# Designing a nanobody against a cupin domain protein

The target was an (S)-ureidoglycine aminohydrolase cupin domain-containing protein from Alphaproteobacteria.

Target sequence, possibly a single domain: MNKGLITNFSKNAPVRQVVDDTKNNISGDPLFGRWLHFEDRSGVIRSGVWEANKSVFLDVMDGIVEFCQIIEGEVTIKSLDDGTVQTMKVGDAFVMENGSRMEWTVDNYVKKTFVIVRIAENRD

Starting nanobody, numbered sequentially along the chain: QVQLVETGGGLVQAGGSLRLSCAASGNISSIYAMGWFRQAPGKQRELVAAIFDDGVTVYADSVKGRFTISRDNTKGSVYLQMNSLKPEDTAVYYCAAYAREGRYRSDQYWGRGTQVTVSS

Folding the sequences together gives this model.
Amino acid sequence: MNKGLITNFSKNAPVRQVVDDTKNNISGDPLFGRWLHFEDRSGVIRSGVWEANKSVFLDVMDGIVEFCQIIEGEVTIKSLDDGTVQTMKVGDAFVMENGSRMEWTVDNYVKKTFVIVRIAENRD
Amino acid sequence: QVQLVETGGGLVQAGGSLRLSCAASGNISSIYAMGWFRQAPGKQRELVAAIFDDGVTVYADSVKGRFTISRDNTKGSVYLQMNSLKPEDTAVYYCAAYAREGRYRSDQYWGRGTQVTVSS
């Protein structure tokens, strides 16, 4: 299954999963949608599509780095570390580095592609 | 394993104040953030405030300027000072802890909750 296959997110979409993010929910709808298109055999890399309705939530990169590109709607992201605020719109791409802490505000709806990489430095 | 015990809830008149306390026990060195959630009848549980081990805080817009979260890292305790209380603040308040369970895992622990009732 992992012999150099190419996974096209526009074809053969996986089943949409409901992700309950109540643990990070500040307000609005804590139920997100996720299509997990790819996960490597070791669980280091996950990639797919994610969506959220109107919500405000805490997002912490704990042991991971995440790349995102907005494909529908928009989201405003406030860094809890330095207070910067950015609105991400369709076509915008960004990386949330390990240790970053953010507040997301989704006024209506957002959909993104994502790649999550787990930071694994343990060589035993 | 982390255990959380809340105290300080009760009945208070609108405009009054309460201070909630939460004590963590067990593997408290693994905790990187603590916070308070609330849940009113028929509503979902929502984050009110959180504080990280370096002192960075986050607040729900509805409580900014009225509530203050603080933490005593030497005892694994978190506090919520609630001022200018409104009937809309009536809820069960839950202490929560965010803990690193291993190199690649984190988990969330909850207290049993404490009732806060604000009468008009």
């Amino acid at each position: 299954m992992n012999k150099g296959l190419i996974t096209n997110f526009s074809k053969n979409a996986p089943v949409r999963q409901v992700v309950d993010d109540t643990k990070n929910n500040i307000s609005g709808d804590p139920l997100f949608g996720r299509w997990l298109h790819f996960e490597d055999r070791s669980g280091v890399i996950r990639s797919g599509v994610w969506e959220a309705n109107k919500s405000v939530f805490l997002d912490v990169m704990d042991g991971i780095v995440e790349f995102c590109q907005i494909i529908e709607g928009e989201v405003t992201i406030k860094s809890l570390d330095d207070g910067t605020v950015q609105t991400m719109k369709v076509g915008d791409a960004f990386v949330m580095e390990n240790g970053s802490r953010m507040e997301w505000t989704v006024d209506n709806y957002v959909k993104k592609t994502f790649v999550i990489v787990r930071i694994a430095e343990n060589r035993d | 394993q982390v255990q959380l015990v809340e105290t300080g809830g009760g009945l208070v008149q609108a405009g009054g104040s309460l201070r909630l306390s939460c004590a963590a026990s067990g593997n408290i060195s693994s905790i990187y953030a603590m916070g308070w959630f609330r849940q009113a009848p028929g509503k979902q549980r929502e984050l009110v405030a959180a504080i990280f081990d370096d002192g960075v805080t986050v607040y729900a817009d509805s409580v900014k300027g009225r509530f203050t979260i603080s933490r005593d890292n030497t005892k694994g305790s978190v506090y919520l000072q609630m001022n200018s209380l409104k009937p809309e603040d009536t809820a069960v308040y839950y202490c929560a802890a965010y803990a690193r369970e291993g190199r690649y895992r984190s988990d969330q622990y909850w207290g049993r909750g404490t009732q806060v009732t604000v009468s008009s």

Every structure and binding outcome here came from prediction, and nothing was measured.

## 1. Y32->H and Y104->R

We begin with two mutations in the nanobody, Y32->H in CDR1 and Y104->R in CDR3. Predicted binding was essentially unchanged.

Y32 had only grazed the target's D62. Y104 had done more, lying against the target's R118 and A120 and hydrogen bonding to R118 through its own backbone. Neither replacement kept a steady contact, so the contacts don't explain why this cost so little. The starting design remained the current lead.

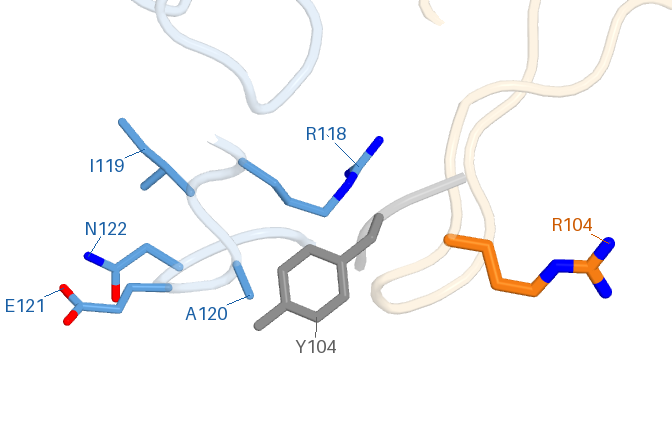
Y104->R near target residues R118 to N122, with the old side chain in gray, the new one in orange and the target's residues in blue. These views use one predicted model apiece and draw its polar contacts as dashes; the text goes by what most predictions agree on, which may be fewer bonds.

## 2. D54->E

The next step made a single mutation in CDR2, D54->E, and the design was predicted to bind far worse.

D54 had formed a salt bridge with the target's R101, while sitting near the like-charged D81. With glutamate, the nanobody could no longer be placed reliably on the target. The charge was the same and the side chain just one carbon longer, which suggests that this site was sensitive to exactly where the carboxylate sat.

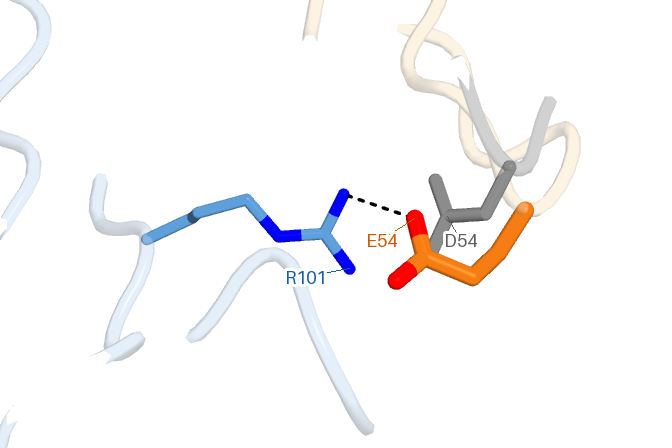
D54->E beside the target's R101.

## 3. R100->Y and Y104->R

What about two mutations in CDR3, R100->Y and Y104->R? Together they were expected to hurt binding.

R100 had made a salt bridge with the target's D62. Tyrosine rested against that aspartate but had no positive charge to offer it. R104, meanwhile, gave up the contacts with the target's R118 and A120 and only brushed D62 and N122. The lost salt bridge was the likelier cause, since Y104->R had been tolerated in step 1, though in different company.

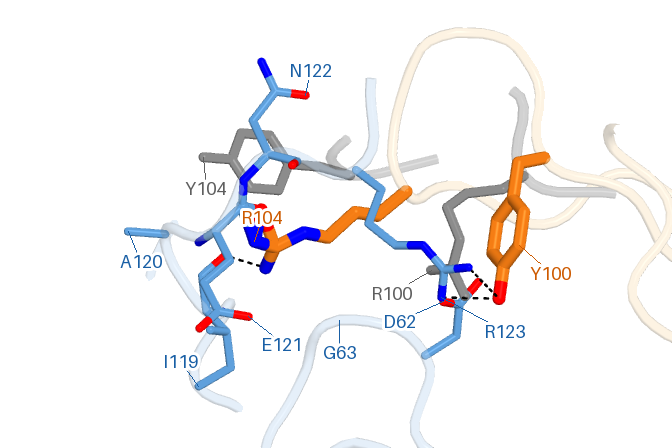
R100->Y and Y104->R near the target's D62, G63 and I119 to R123.

## 4. D54->L and Y98->F

Here D54->L in CDR2 came with Y98->F in CDR3, and predicted binding was greatly reduced.

No dependable binding pose emerged. Leucine could not reproduce the salt bridge to the target's R101, and phenylalanine lacked the hydroxyl with which Y98 had presumably made its hydrogen bond to the backbone of the target's K23. Either loss could have mattered, and this step could not separate them.

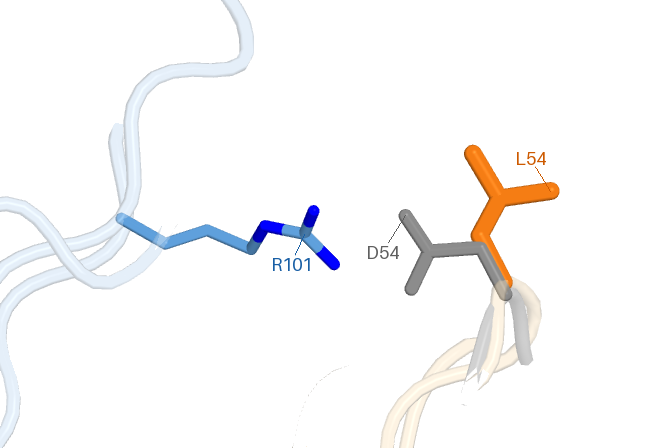
D54->L beside the target's R101, with the variant laid onto the earlier design's pose.

## 5. D54->E and V56->D

This step paired D54->E with its CDR2 neighbor V56->D. The combination was predicted to impair binding severely.

V56 had nestled against the target's L80 and R101, next to the D54 salt bridge, and the variant had no convincing placement. Aspartate is generally a poor partner for leucine. But remember that D54->E had a similar effect alone, so we cannot say what V56->D added.

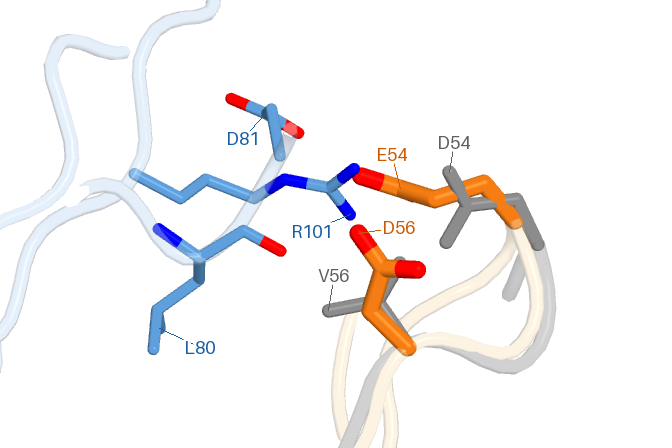
D54->E and V56->D near the target's L80, D81 and R101, with the variant laid onto the earlier design's pose.

## 6. R100->L and Q108->M

Back in CDR3, R100->L and Q108->M gave a design that was predicted to bind much worse.

Leucine made only glancing contact with the target's D62, where arginine had formed a salt bridge. Methionine still lay along the target's K23 but lost the hydrogen bond that Q108 had made to its backbone. Notice the common thread: both mutations put a nonpolar side chain where a polar interaction had been. That plausibly explained the drop, though each one's share was unknown.

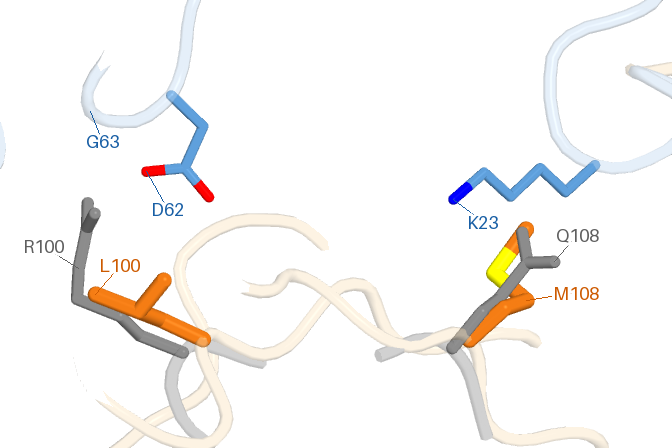
R100->L and Q108->M near the target's K23, D62 and G63.

## 7. F52->Q and Y104->Q

Next, two aromatic residues became glutamine, F52->Q in CDR2 and Y104->Q in CDR3. This was expected to hurt binding badly.

F52 had covered the target's L58, V60 and R101, and Y104 had rested on R118 and A120. Without them, the prediction settled on no trustworthy pose. Polar glutamine is a poor substitute for a ring lying over leucine and valine, making F52->Q the stronger suspect, but it was not tested alone.

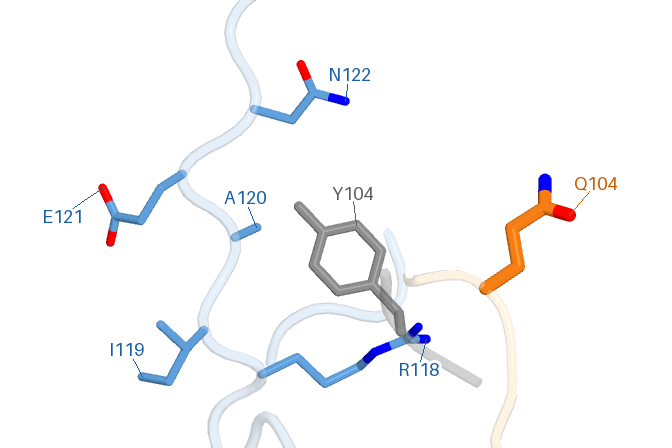
Y104->Q near target residues R118 to N122, with the variant laid onto the earlier design's pose.

## 8. Y104->A

With Y104->A by itself, predicted binding stayed about the same.

Alanine kept no lasting contact with the target, so the interactions with R118 and A120 had apparently contributed little. Here is a useful lesson: a side chain can touch the target without holding the complex together. The starting design was still the current lead.

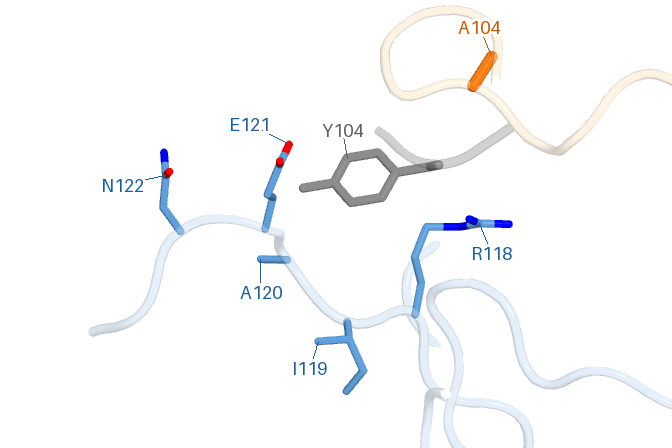
Y104->A near target residues R118 to N122.

## 9. R100->G

The single mutation R100->G was predicted to impair binding.

The salt bridge to the target's D62 dwindled to a faint touch, and the nanobody shifted. Its Y32 now met the target's V60, its Y104 left R118, and its K64 moved away from the like-charged K78. Glycine also makes a loop more flexible, but tyrosine and leucine here had accompanied losses too, so the missing charge pair was the simplest shared explanation.

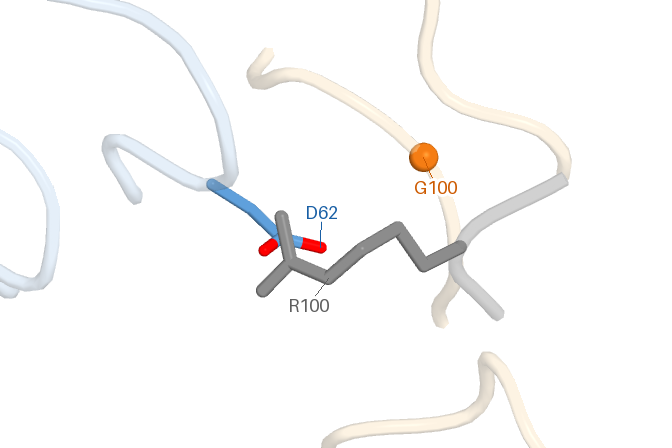
R100->G beside the target's D62, with the old binder laid onto the new pose.

## 10. D54->N

Now consider D54->N, again on its own. Predicted binding was sharply reduced.

Asparagine is about the size of aspartate but neutral, so it could not form the salt bridge with the target's R101, and the pose became uncertain. Put this beside step 2. Keeping the charge had not been enough, and neither was keeping the size, so position 54 seemed to need both.

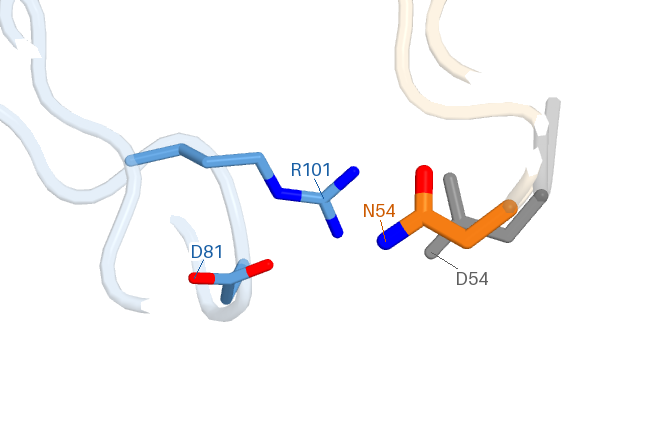
D54->N near the target's D81 and R101, with the variant laid onto the earlier design's pose.

## 11. Y32->H

Taken alone, the CDR1 mutation Y32->H was predicted to make the nanobody bind worse.

The smaller ring lost tyrosine's light contact with the target's D62 and found no stable alternative. Yet the same mutation, with the same lost contact, had been tolerated alongside Y104->R in step 1. The contacts don't account for the difference.

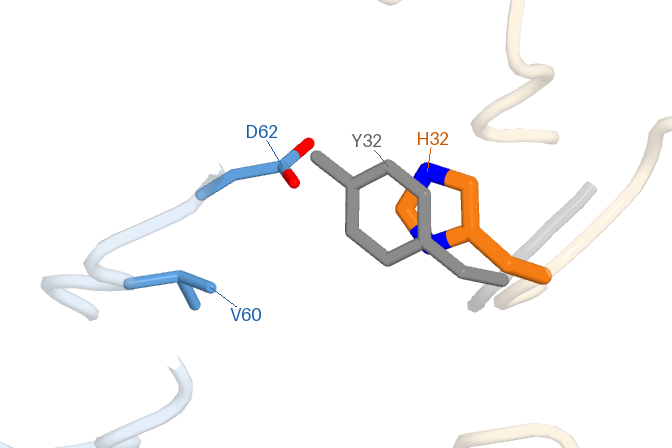
Y32->H near the target's V60 and D62.

## 12. F52->T and Y98->H

Combining F52->T in CDR2 with Y98->H in CDR3 was expected to hurt binding greatly.

The nanobody's position on the target was left unresolved. Threonine was probably too small to cover the target's L58, V60 and R101 as phenylalanine had, and histidine may not have reached the K23 backbone as tyrosine did. As in step 7, losing F52 coincided with a large drop, but a second mutation clouded the blame.

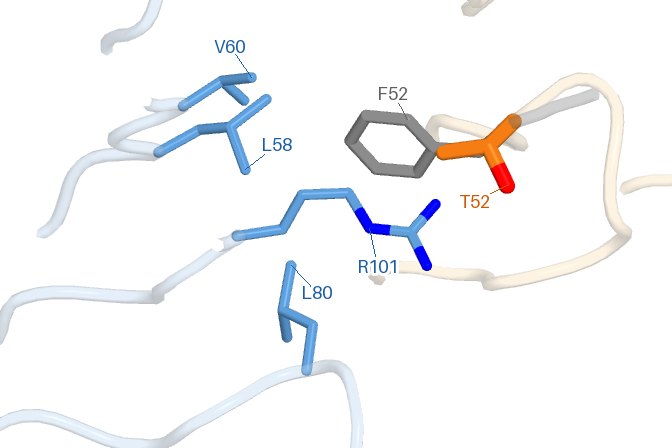
F52->T near the target's L58, V60, L80 and R101, with the variant laid onto the earlier design's pose.

## 13. Y98->K

Then came Y98->K in CDR3, which was predicted to improve binding greatly.

Tyrosine's hydrogen bond to the backbone of the target's K23 gave way to one between lysine and the target's N24. The framework residue W110 also came to rest against K23. Perhaps the slender, flexible lysine reached a better partner and let this target loop sit more snugly. Phenylalanine and histidine had only been tried here with other mutations, so they offered no clean comparison. This design became the current lead.

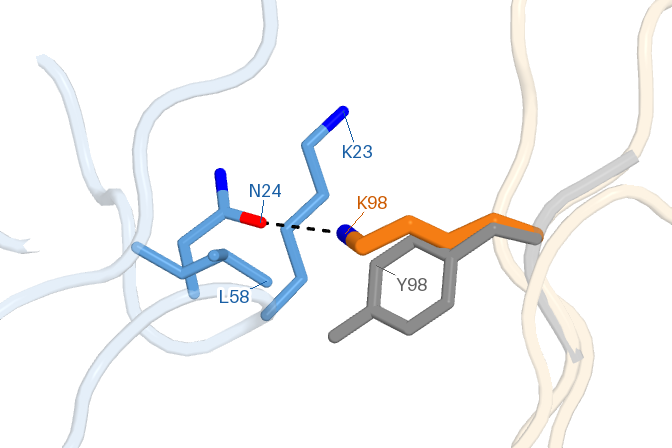
Y98->K near the target's K23, N24 and L58.

## 14. Y32->W and V58->M

On top of K98, this step added Y32->W in CDR1 and V58->M in CDR2. The result was predicted to bind better.

In the current lead, Y32 had leaned on the target's D62, and tryptophan extended that contact to V60. The nanobody's V58 had touched the target's L80, and methionine reached I26 as well. Elsewhere, the nanobody's L47 met the target's L58, and its S106 hydrogen bonded to D62, although its D61 came near the like-charged E103.

Both larger side chains covered more hydrophobic surface, a reasonable explanation for the gain, though neither could be credited alone. Both were carried forward in the new current lead.

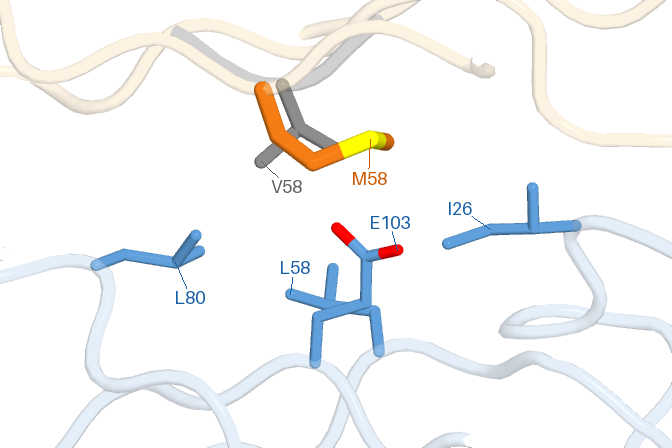
V58->M near the target's I26, L58, L80 and E103.

## 15. W32->Y and D54->E

From there, the reversion W32->Y was combined with D54->E, and predicted binding was heavily reduced.

W32 had lain against the target's V60 and D62, and D54 had paired with R101. The variant had no reliable pose. Because tyrosine at 32 had worked in earlier leads, while D54->E alone had been enough to unsettle the starting design, glutamate was the probable cause. The current lead stayed as it was.

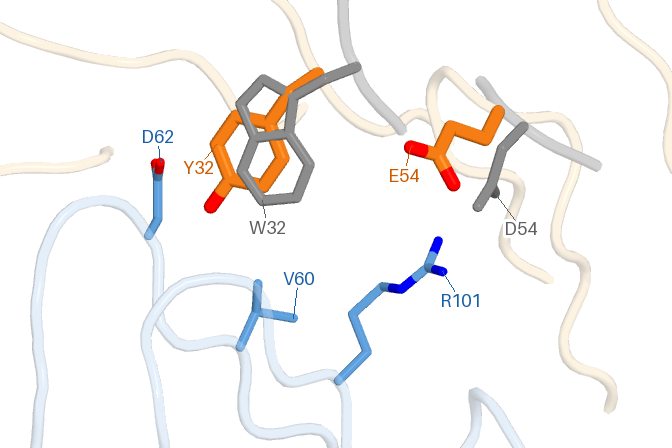
W32->Y and D54->E near the target's V60, D62 and R101.

## What this target wants

The best design came from step 14 and carried Y32->W, V58->M and Y98->K. It had a confidently modelled interface and was predicted to bind far better than the start.

Final sequence: QVQLVETGGGLVQAGGSLRLSCAASGNISSIWAMGWFRQAPGKQRELVAAIFDDGVTMYADSVKGRFTISRDNTKGSVYLQMNSLKPEDTAVYYCAAKAREGRYRSDQYWGRGTQVTVSS

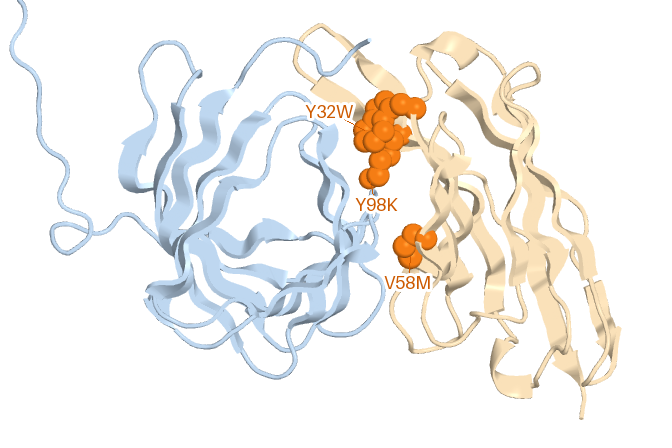
The whole final complex, with the target in pale blue, the nanobody in pale orange and the side chains that differ from the start as orange spheres.

So what should you take away? The predictions favored two charge pairs: aspartate at nanobody position 54 facing the target's R101, and arginine at 100 facing D62. At 98 they favored lysine, hydrogen bonded to the target's N24.

Around these, they favored broad hydrophobic cover, with F52 over the target's L58 and V60, V56 against L80, W32 reaching V60, and M58 spanning I26 and L80. The evidence for those choices came from paired mutations, as it did for keeping Q108 on the target's K23 backbone. Framework residues F37, Q44, E46, L47 and W110 met the target's loop from K23 to P30, but were never varied. Position 104 could spare its ring.

The predictions argued against lengthening or neutralizing D54 and against removing the charge at 100. Less firmly, they argued against a smaller or polar residue at 52 and against histidine at 32.